Client: The target is 30S ribosomal protein S17 from the Patescibacteria group: MKTYLATVVANKMPKTVVVERVIKKTHPIYKKVLLREHRLKVHTEEPLNIGDVVEIAQTRPLSKDKHFRVVSKVSLEKKV

The starting nanobody, numbered sequentially, is: QVQLVESGGGLVQAGDSLTLSCAASGRTDSIYWMGWFRQHPGKEREFVASIISENGRTYYADSVKGRFTISRDDVKNMVYLQMNSLKPEDTAVYYCAALASYYYYGGVSAEGYWGQGTQVTVSS

Structure prediction before any mutation:
Amino acid sequence: MKTYLATVVANKMPKTVVVERVIKKTHPIYKKVLLREHRLKVHTEEPLNIGDVVEIAQTRPLSKDKHFRVVSKVSLEKKV
Amino acid sequence: QVQLVESGGGLVQAGDSLTLSCAASGRTDSIYWMGWFRQHPGKEREFVASIISENGRTYYADSVKGRFTISRDDVKNMVYLQMNSLKPEDTAVYYCAALASYYYYGGVSAEGYWGQGTQVTVSS
């Protein structure tokens, strides 16, 4: 199961958050790194706050525009 | 690995300002997120502020919104916390934190790193 990190940017919908991914692309000619921001709707079973970092994974379509779900919330409270 | 070293803590009066700094070293190109937490005596660490490395978007706890500002210097790998209008309830050990991300064939791995902490004491 392939997972990605994203940040919650909206949480007003039931069992759904909007997250933002930053995608790095390298221009094939200039070799300059370009950043694109991609927002998508993600299914969640747990409540999330704006600013939370989550792992997300692709899932079977839950609606026309909801193809991802939250796998876990990333926590920094554990000892490293 | 990533190493974090905080500085700038100290004793100040209510209403004063103070700037905390956090220097990141090691594999800093893997840092997704940097931020500050604080720990009041006998309490768990609580979130204060964060900044996303790639786009600079910032987030704040409600208790500090409008008074604290997080910023970063990408060239120096430094993150700063400007604390204005300090109150006695801001007294805590402040920790710098970073979240490193590693993308691999099967997904992403995320690892957290903490600094040693710096004491901020605000007297009335």

Consultant: Every structure and binding verdict here comes from modelling, not measurement.

Client: Can I order Y32→N/A98→P/G106→R without losing binding?

Consultant: No, predicted binding drops sharply. Binder Y32 rests on target L5 and V53 and hydrogen-bonds to T7, while the other two positions only graze the target. Losing the ring may hurt, but the variant has no reliable pose to show it.

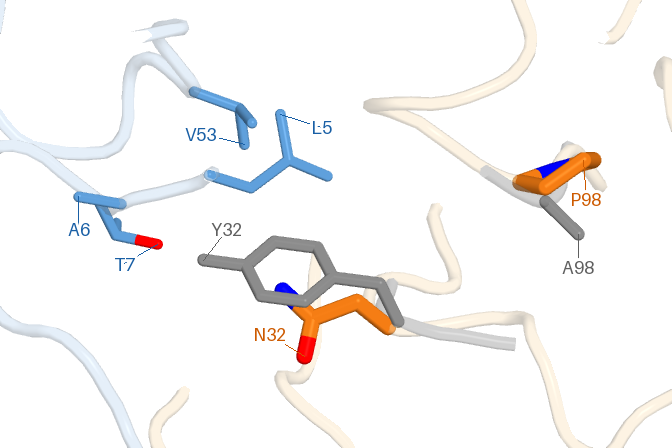
Y32→N/A98→P overlaid on the earlier pose near target L5, T7 and V53, with old side chains gray, new ones orange and the target blue. Each close-up shows one of several predicted models, with close polar atoms joined by dashes; the discussion ignores those that don't recur across predictions.

Client: Should I prioritize N55→Y/Y103→R?

Consultant: No, expected binding falls. Binder N55 hydrogen-bonds to target E20 and E37, and Y103 to the backbone of target L5. The new placement is uncertain, but tyrosine may be too bulky for that acidic patch.

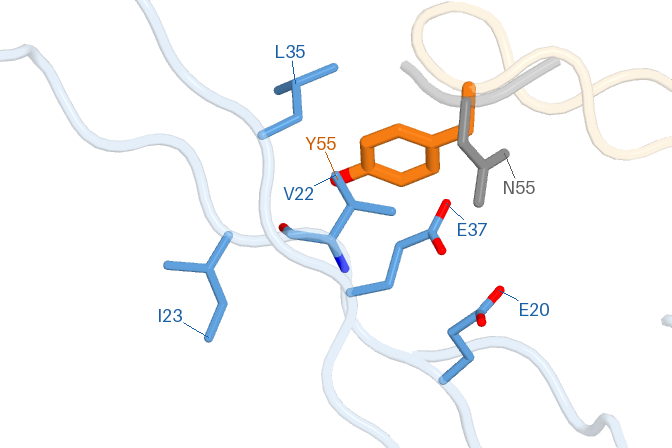
N55→Y overlaid on the earlier pose near target E20, V22 and E37.

Client: N55→G/V108→D: keep or toss?

Consultant: Toss; modelled binding worsens, with no dependable pose. Glycine lacks the amide's hydrogen bonds. Binder V108 lies against target T3, Y4, L5 and E55, where an acid would plausibly be unwelcome.

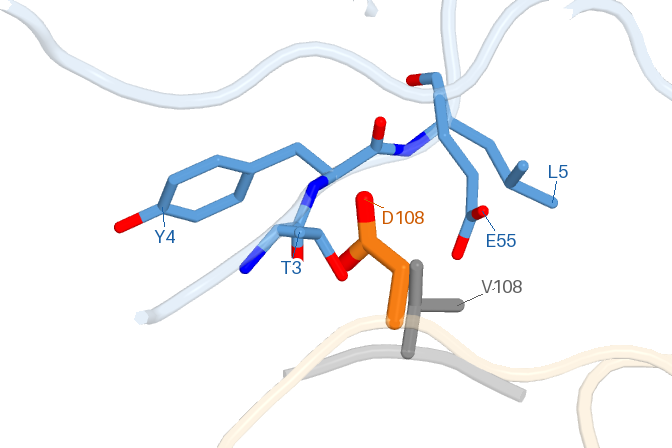
V108→D overlaid on the earlier pose near target T3, Y4, L5 and E55.

Client: Is L99→M/G107→N tighter or looser than the reference?

Consultant: Much looser, by prediction. Binder L99 nestles among target V53, V74 and L76, while G107 skims K2 and T3. Leucine's shape may matter, though the variant's pose is unresolved.

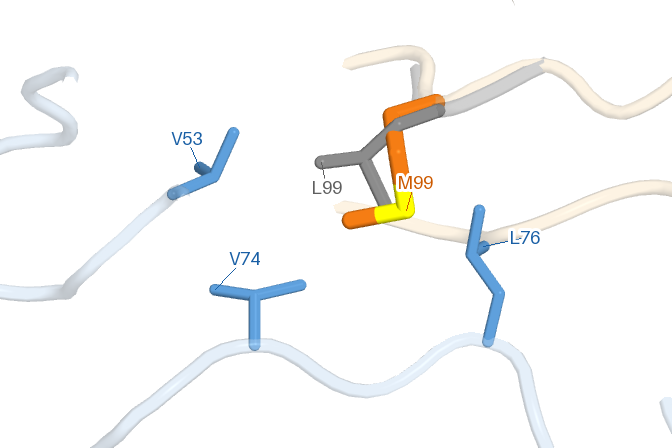
L99→M overlaid on the earlier pose near target V53, V74 and L76.

Client: Is Y32→W/V108→I safe to order?

Consultant: No, binding likely drops in the model. Both mutations enlarge side chains touching target L5. Space may be limited there, but no trustworthy pose confirms it.

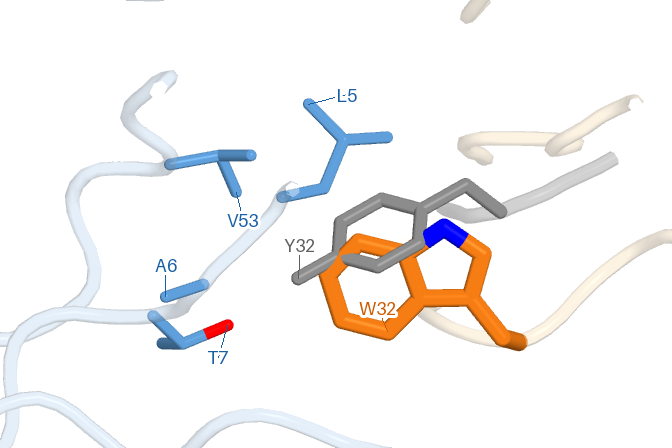
Y32→W near target L5, T7 and V53.

Client: Does Y59→M/G107→E deserve priority?

Consultant: Not particularly; predicted binding is about unchanged, so the reference stays. Binder Y59 covers target T7, I50 and G51, whereas methionine keeps only G51, and E107 approaches the like-charged target E55. Binder Y103 and W114 lose hydrogen bonds, but G106 gains a backbone one with target T3, perhaps compensating.

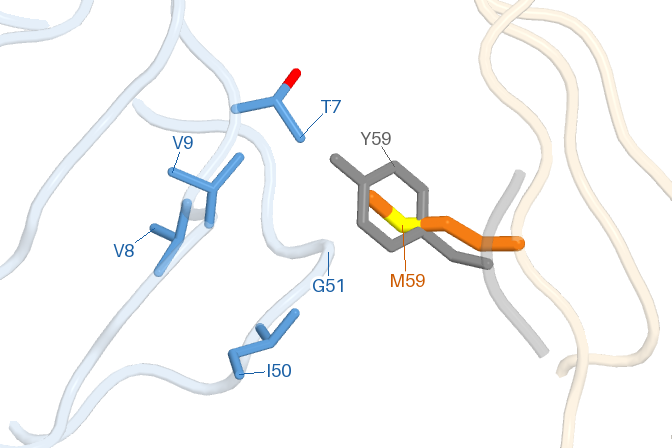
Y59→M near target T7, I50 and G51.

Client: Keep or toss Y59→F/Y103→F/G112→R?

Consultant: Toss; computed binding worsens greatly. Both tyrosines lose their hydroxyls, and a large charged residue replaces a glycine beside target L76. Without a credible pose, I can't apportion blame.

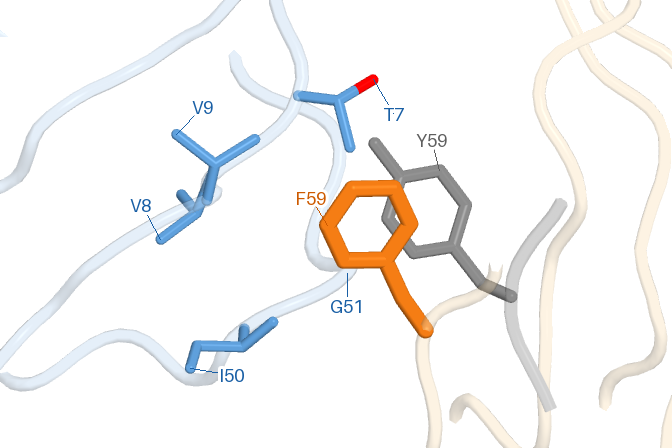
Y59→F near target T7, I50 and G51.

Client: Tighter or looser with L99→V/G107→N?

Consultant: Looser, as modelled, and the pose is uncertain. Valine may fill the space among target V53, V74 and L76 poorly, but both rounds changing binder L99 also carry G107→N, which could be responsible.

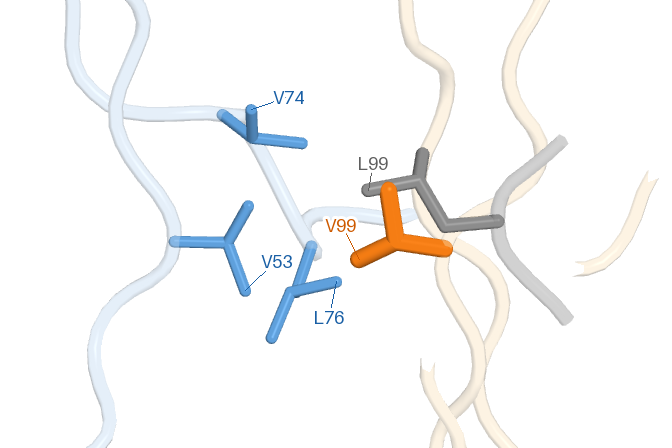
L99→V near target V53, V74 and L76.

Client: Can I order Y59→F/Y105→P without losing binding?

Consultant: Yes, predicted binding improves greatly, making this the reference. Binder F59 retains target T7, I50 and G51, so the hydroxyl seems dispensable. Y105 has no steady contact, P105 brushes target K2, and binder E54 slips off target K24. These contacts don't explain the gain; proline may stiffen CDR3, but neither mutation is tested alone.

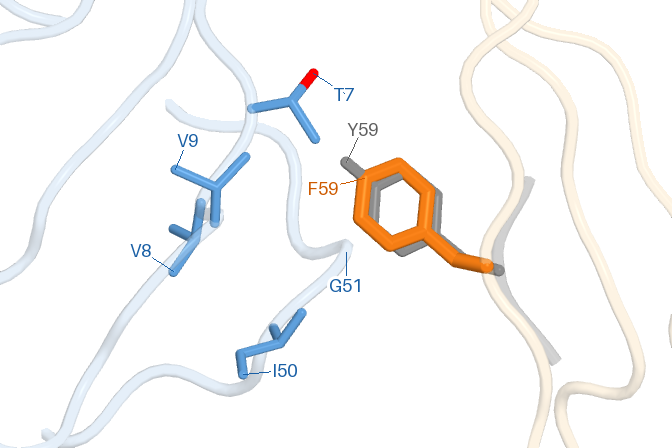
Y59→F near target T7, I50 and G51.

Client: Should I prioritize S53→R/E54→D/S101→A?

Consultant: Yes, expected binding rises, and this becomes the reference. Binder E54 touches only target V22, while D54 adds packing and a salt bridge with K24. Binder position 53 stays out of steady contact, and 101 still grazes target L5. The charge pair may outweigh binder Y103 losing its contacts, though the mutations share the credit.

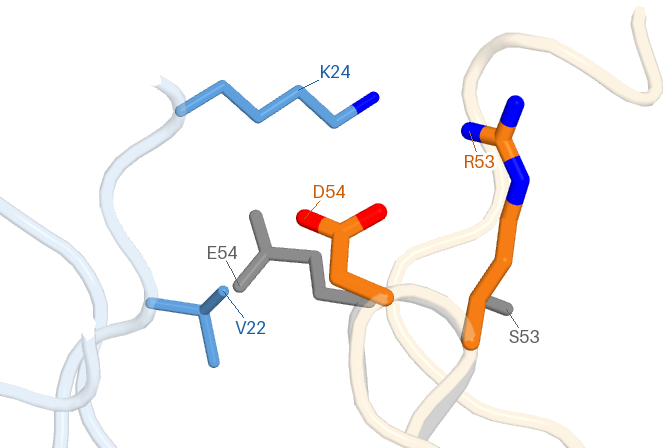
E54→D/S53→R near target V22 and K24.

Client: Y32→V/G107→Y/A110→M: keep or toss?

Consultant: Toss; modelled binding is far weaker, with no settled pose. Valine cannot supply the tyrosine's hydrogen bond to target T7, and the other mutations add bulk beside target T3 and V74. Any could contribute.

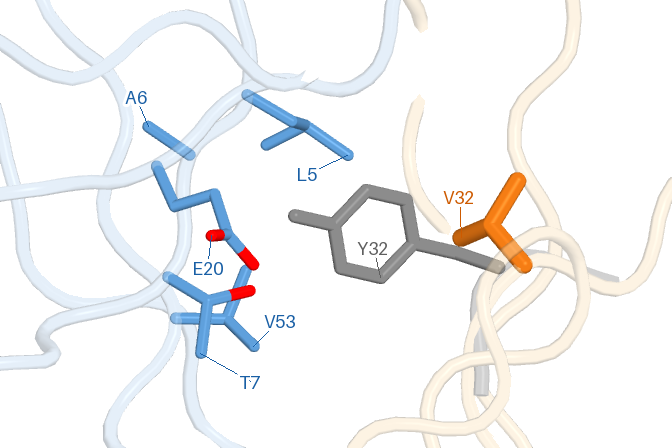
Y32→V overlaid on the earlier pose near target L5, T7 and V53.

Client: Is D54→F/R57→Y/V108→M tighter or looser?

Consultant: Far looser, by prediction. Binder D54 loses its salt bridge to target K24, and R57 its bridges to E20 and E37. M108 still meets target Y4 and L5 but lacks valine's backbone hydrogen bond to T3. The new rings do pack, yet apparently cannot replace paired charges.

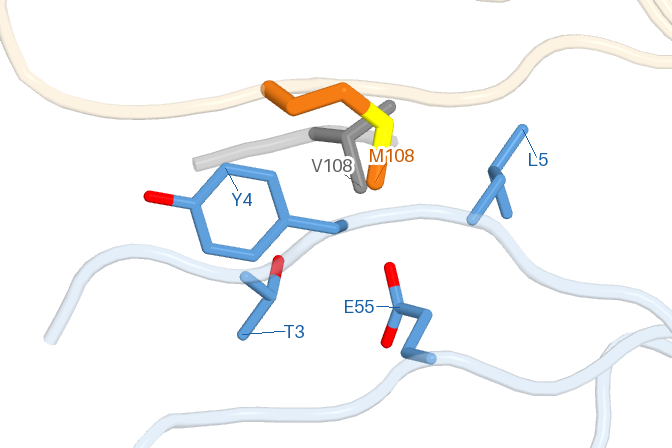
V108→M near target T3, Y4, L5 and E55.

Client: Is D54→E/F59→L/L99→T safe to order?

Consultant: No, predicted binding drops steeply. Binder E54 keeps the salt bridge to target K24 but loses its packing. L59 leaves target T7, I50 and G51 for V9, and T99 misses L76. Binder Y32 and N55 also lose hydrogen bonds, suggesting the whole interface shifts.

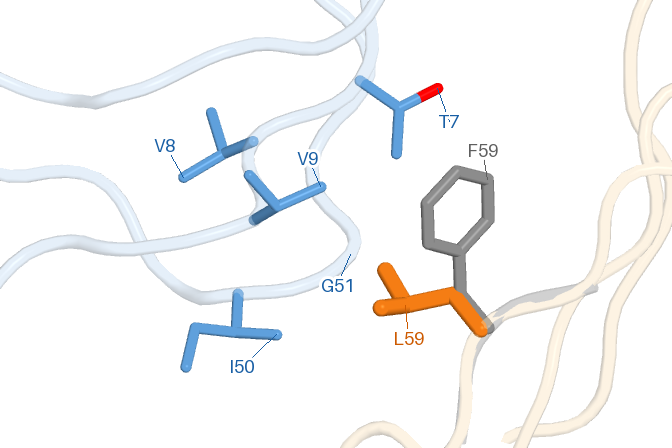
F59→L near target T7, V9, I50 and G51, with the old binder overlaid on the new pose.

Client: Does P105→W/G112→Y deserve priority?

Consultant: No, computed binding falls. Binder Y112 goes beyond glycine's light touch, packing against target V74, S75 and L76 and hydrogen-bonding to the backbone there, while W105 makes no steady contact. The added contacts don't explain the decline; removing proline and glycine may disturb the loop.

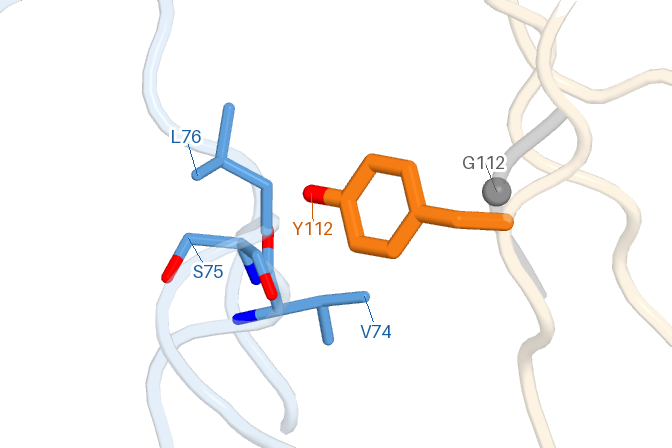
G112→Y near target V74, S75 and L76.

Client: Keep or toss G107→E/Y113→W?

Consultant: Toss; expected binding worsens. Binder position 107 still skims target T3, and W113 loses the tyrosine's faint contact with target L76. Such small differences leave the result unexplained.

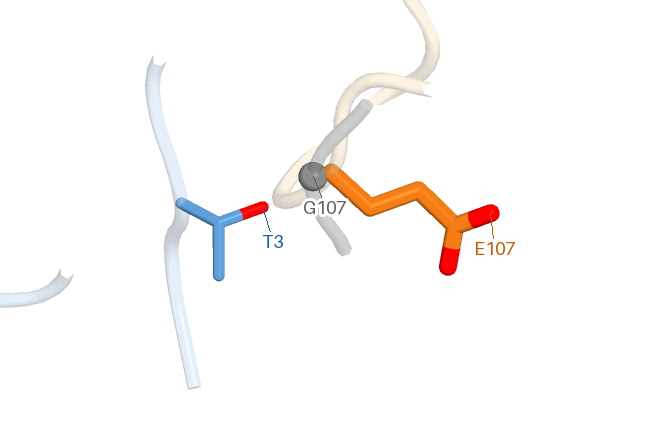
G107→E near target T3.

Client: Tighter or looser with F59→Y/L99→F?

Consultant: Much looser in the model, with no reliable pose. Tyrosine at binder position 59 fits the starting interface, so I suspect F99 more, as it may overfill the space among target V53, V74 and L76.

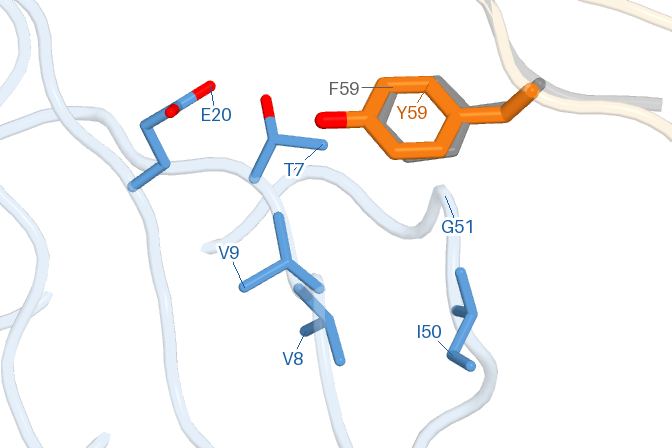
F59→Y near target T7, I50 and G51.

Client: Can I order A98→V/A110→V without losing binding?

Consultant: Yes, predicted binding improves, and this becomes the reference. Binder A110 touches target V74, while valine reaches L5 too. Position 98 still grazes target L76, and binder W33 and A97 gain packing on V53 and L76 respectively. Slightly larger side chains plausibly fill out this hydrophobic surface, though neither mutation is isolated.

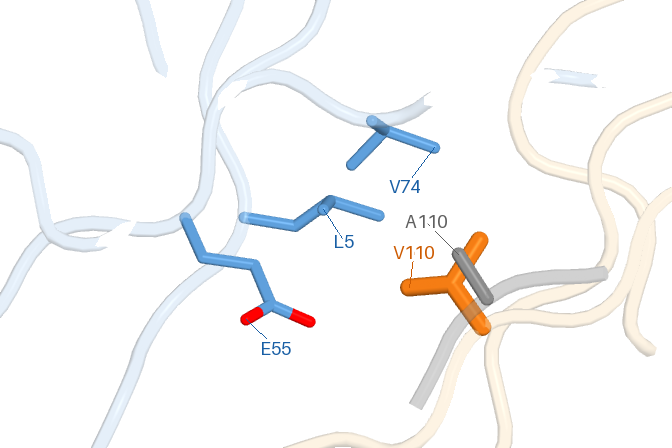
A110→V near target L5, E55 and V74.

Client: Which design is best overall?

Consultant: The one carrying S53→R/E54→D/Y59→F/A98→V/S101→A/Y105→P/A110→V, predicted to bind far better than the start, with a confidently modelled interface: QVQLVESGGGLVQAGDSLTLSCAASGRTDSIYWMGWFRQHPGKEREFVASIIRDNGRTFYADSVKGRFTISRDDVKNMVYLQMNSLKPEDTAVYYCAVLAAYYYPGGVSVEGYWGQGTQVTVSS

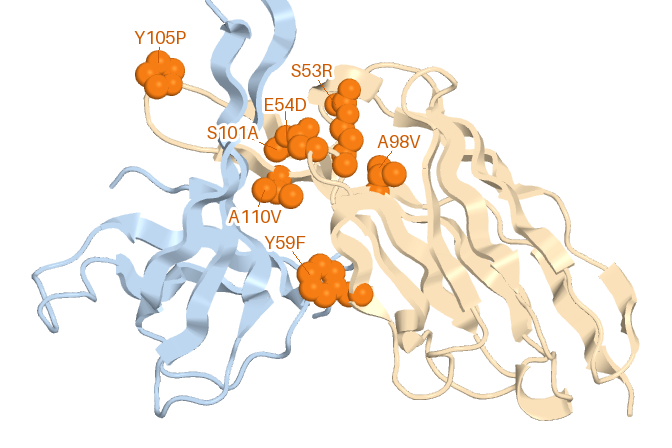
The final complex, with the target pale blue, the binder pale orange and side chains differing from the start as orange spheres.

Client: What does this target want from a binder?

Consultant: The predictions favor close-fitting hydrophobic cover for target L5, V53, V74 and L76. The binder supplies aromatics at 32, 33, 37 and 114, leucine at 99, and valines at 108 and 110. Its Y32 also hydrogen-bonds to target T7, and W114 to the backbone of L76. Binder F59 lays a ring across target T7, I50 and G51.

The charged patch favors polar partners: binder D54 for target K24, and N55 and R57 for target E20 and E37. Proline at binder position 105 is worth retaining, although it hardly contacts the target.

Avoid trading those polar residues for rings, replacing binder Y32, L99 or V108, or adding bulk at G112. Every round that does so is predicted to weaken binding, though always with several mutations at once.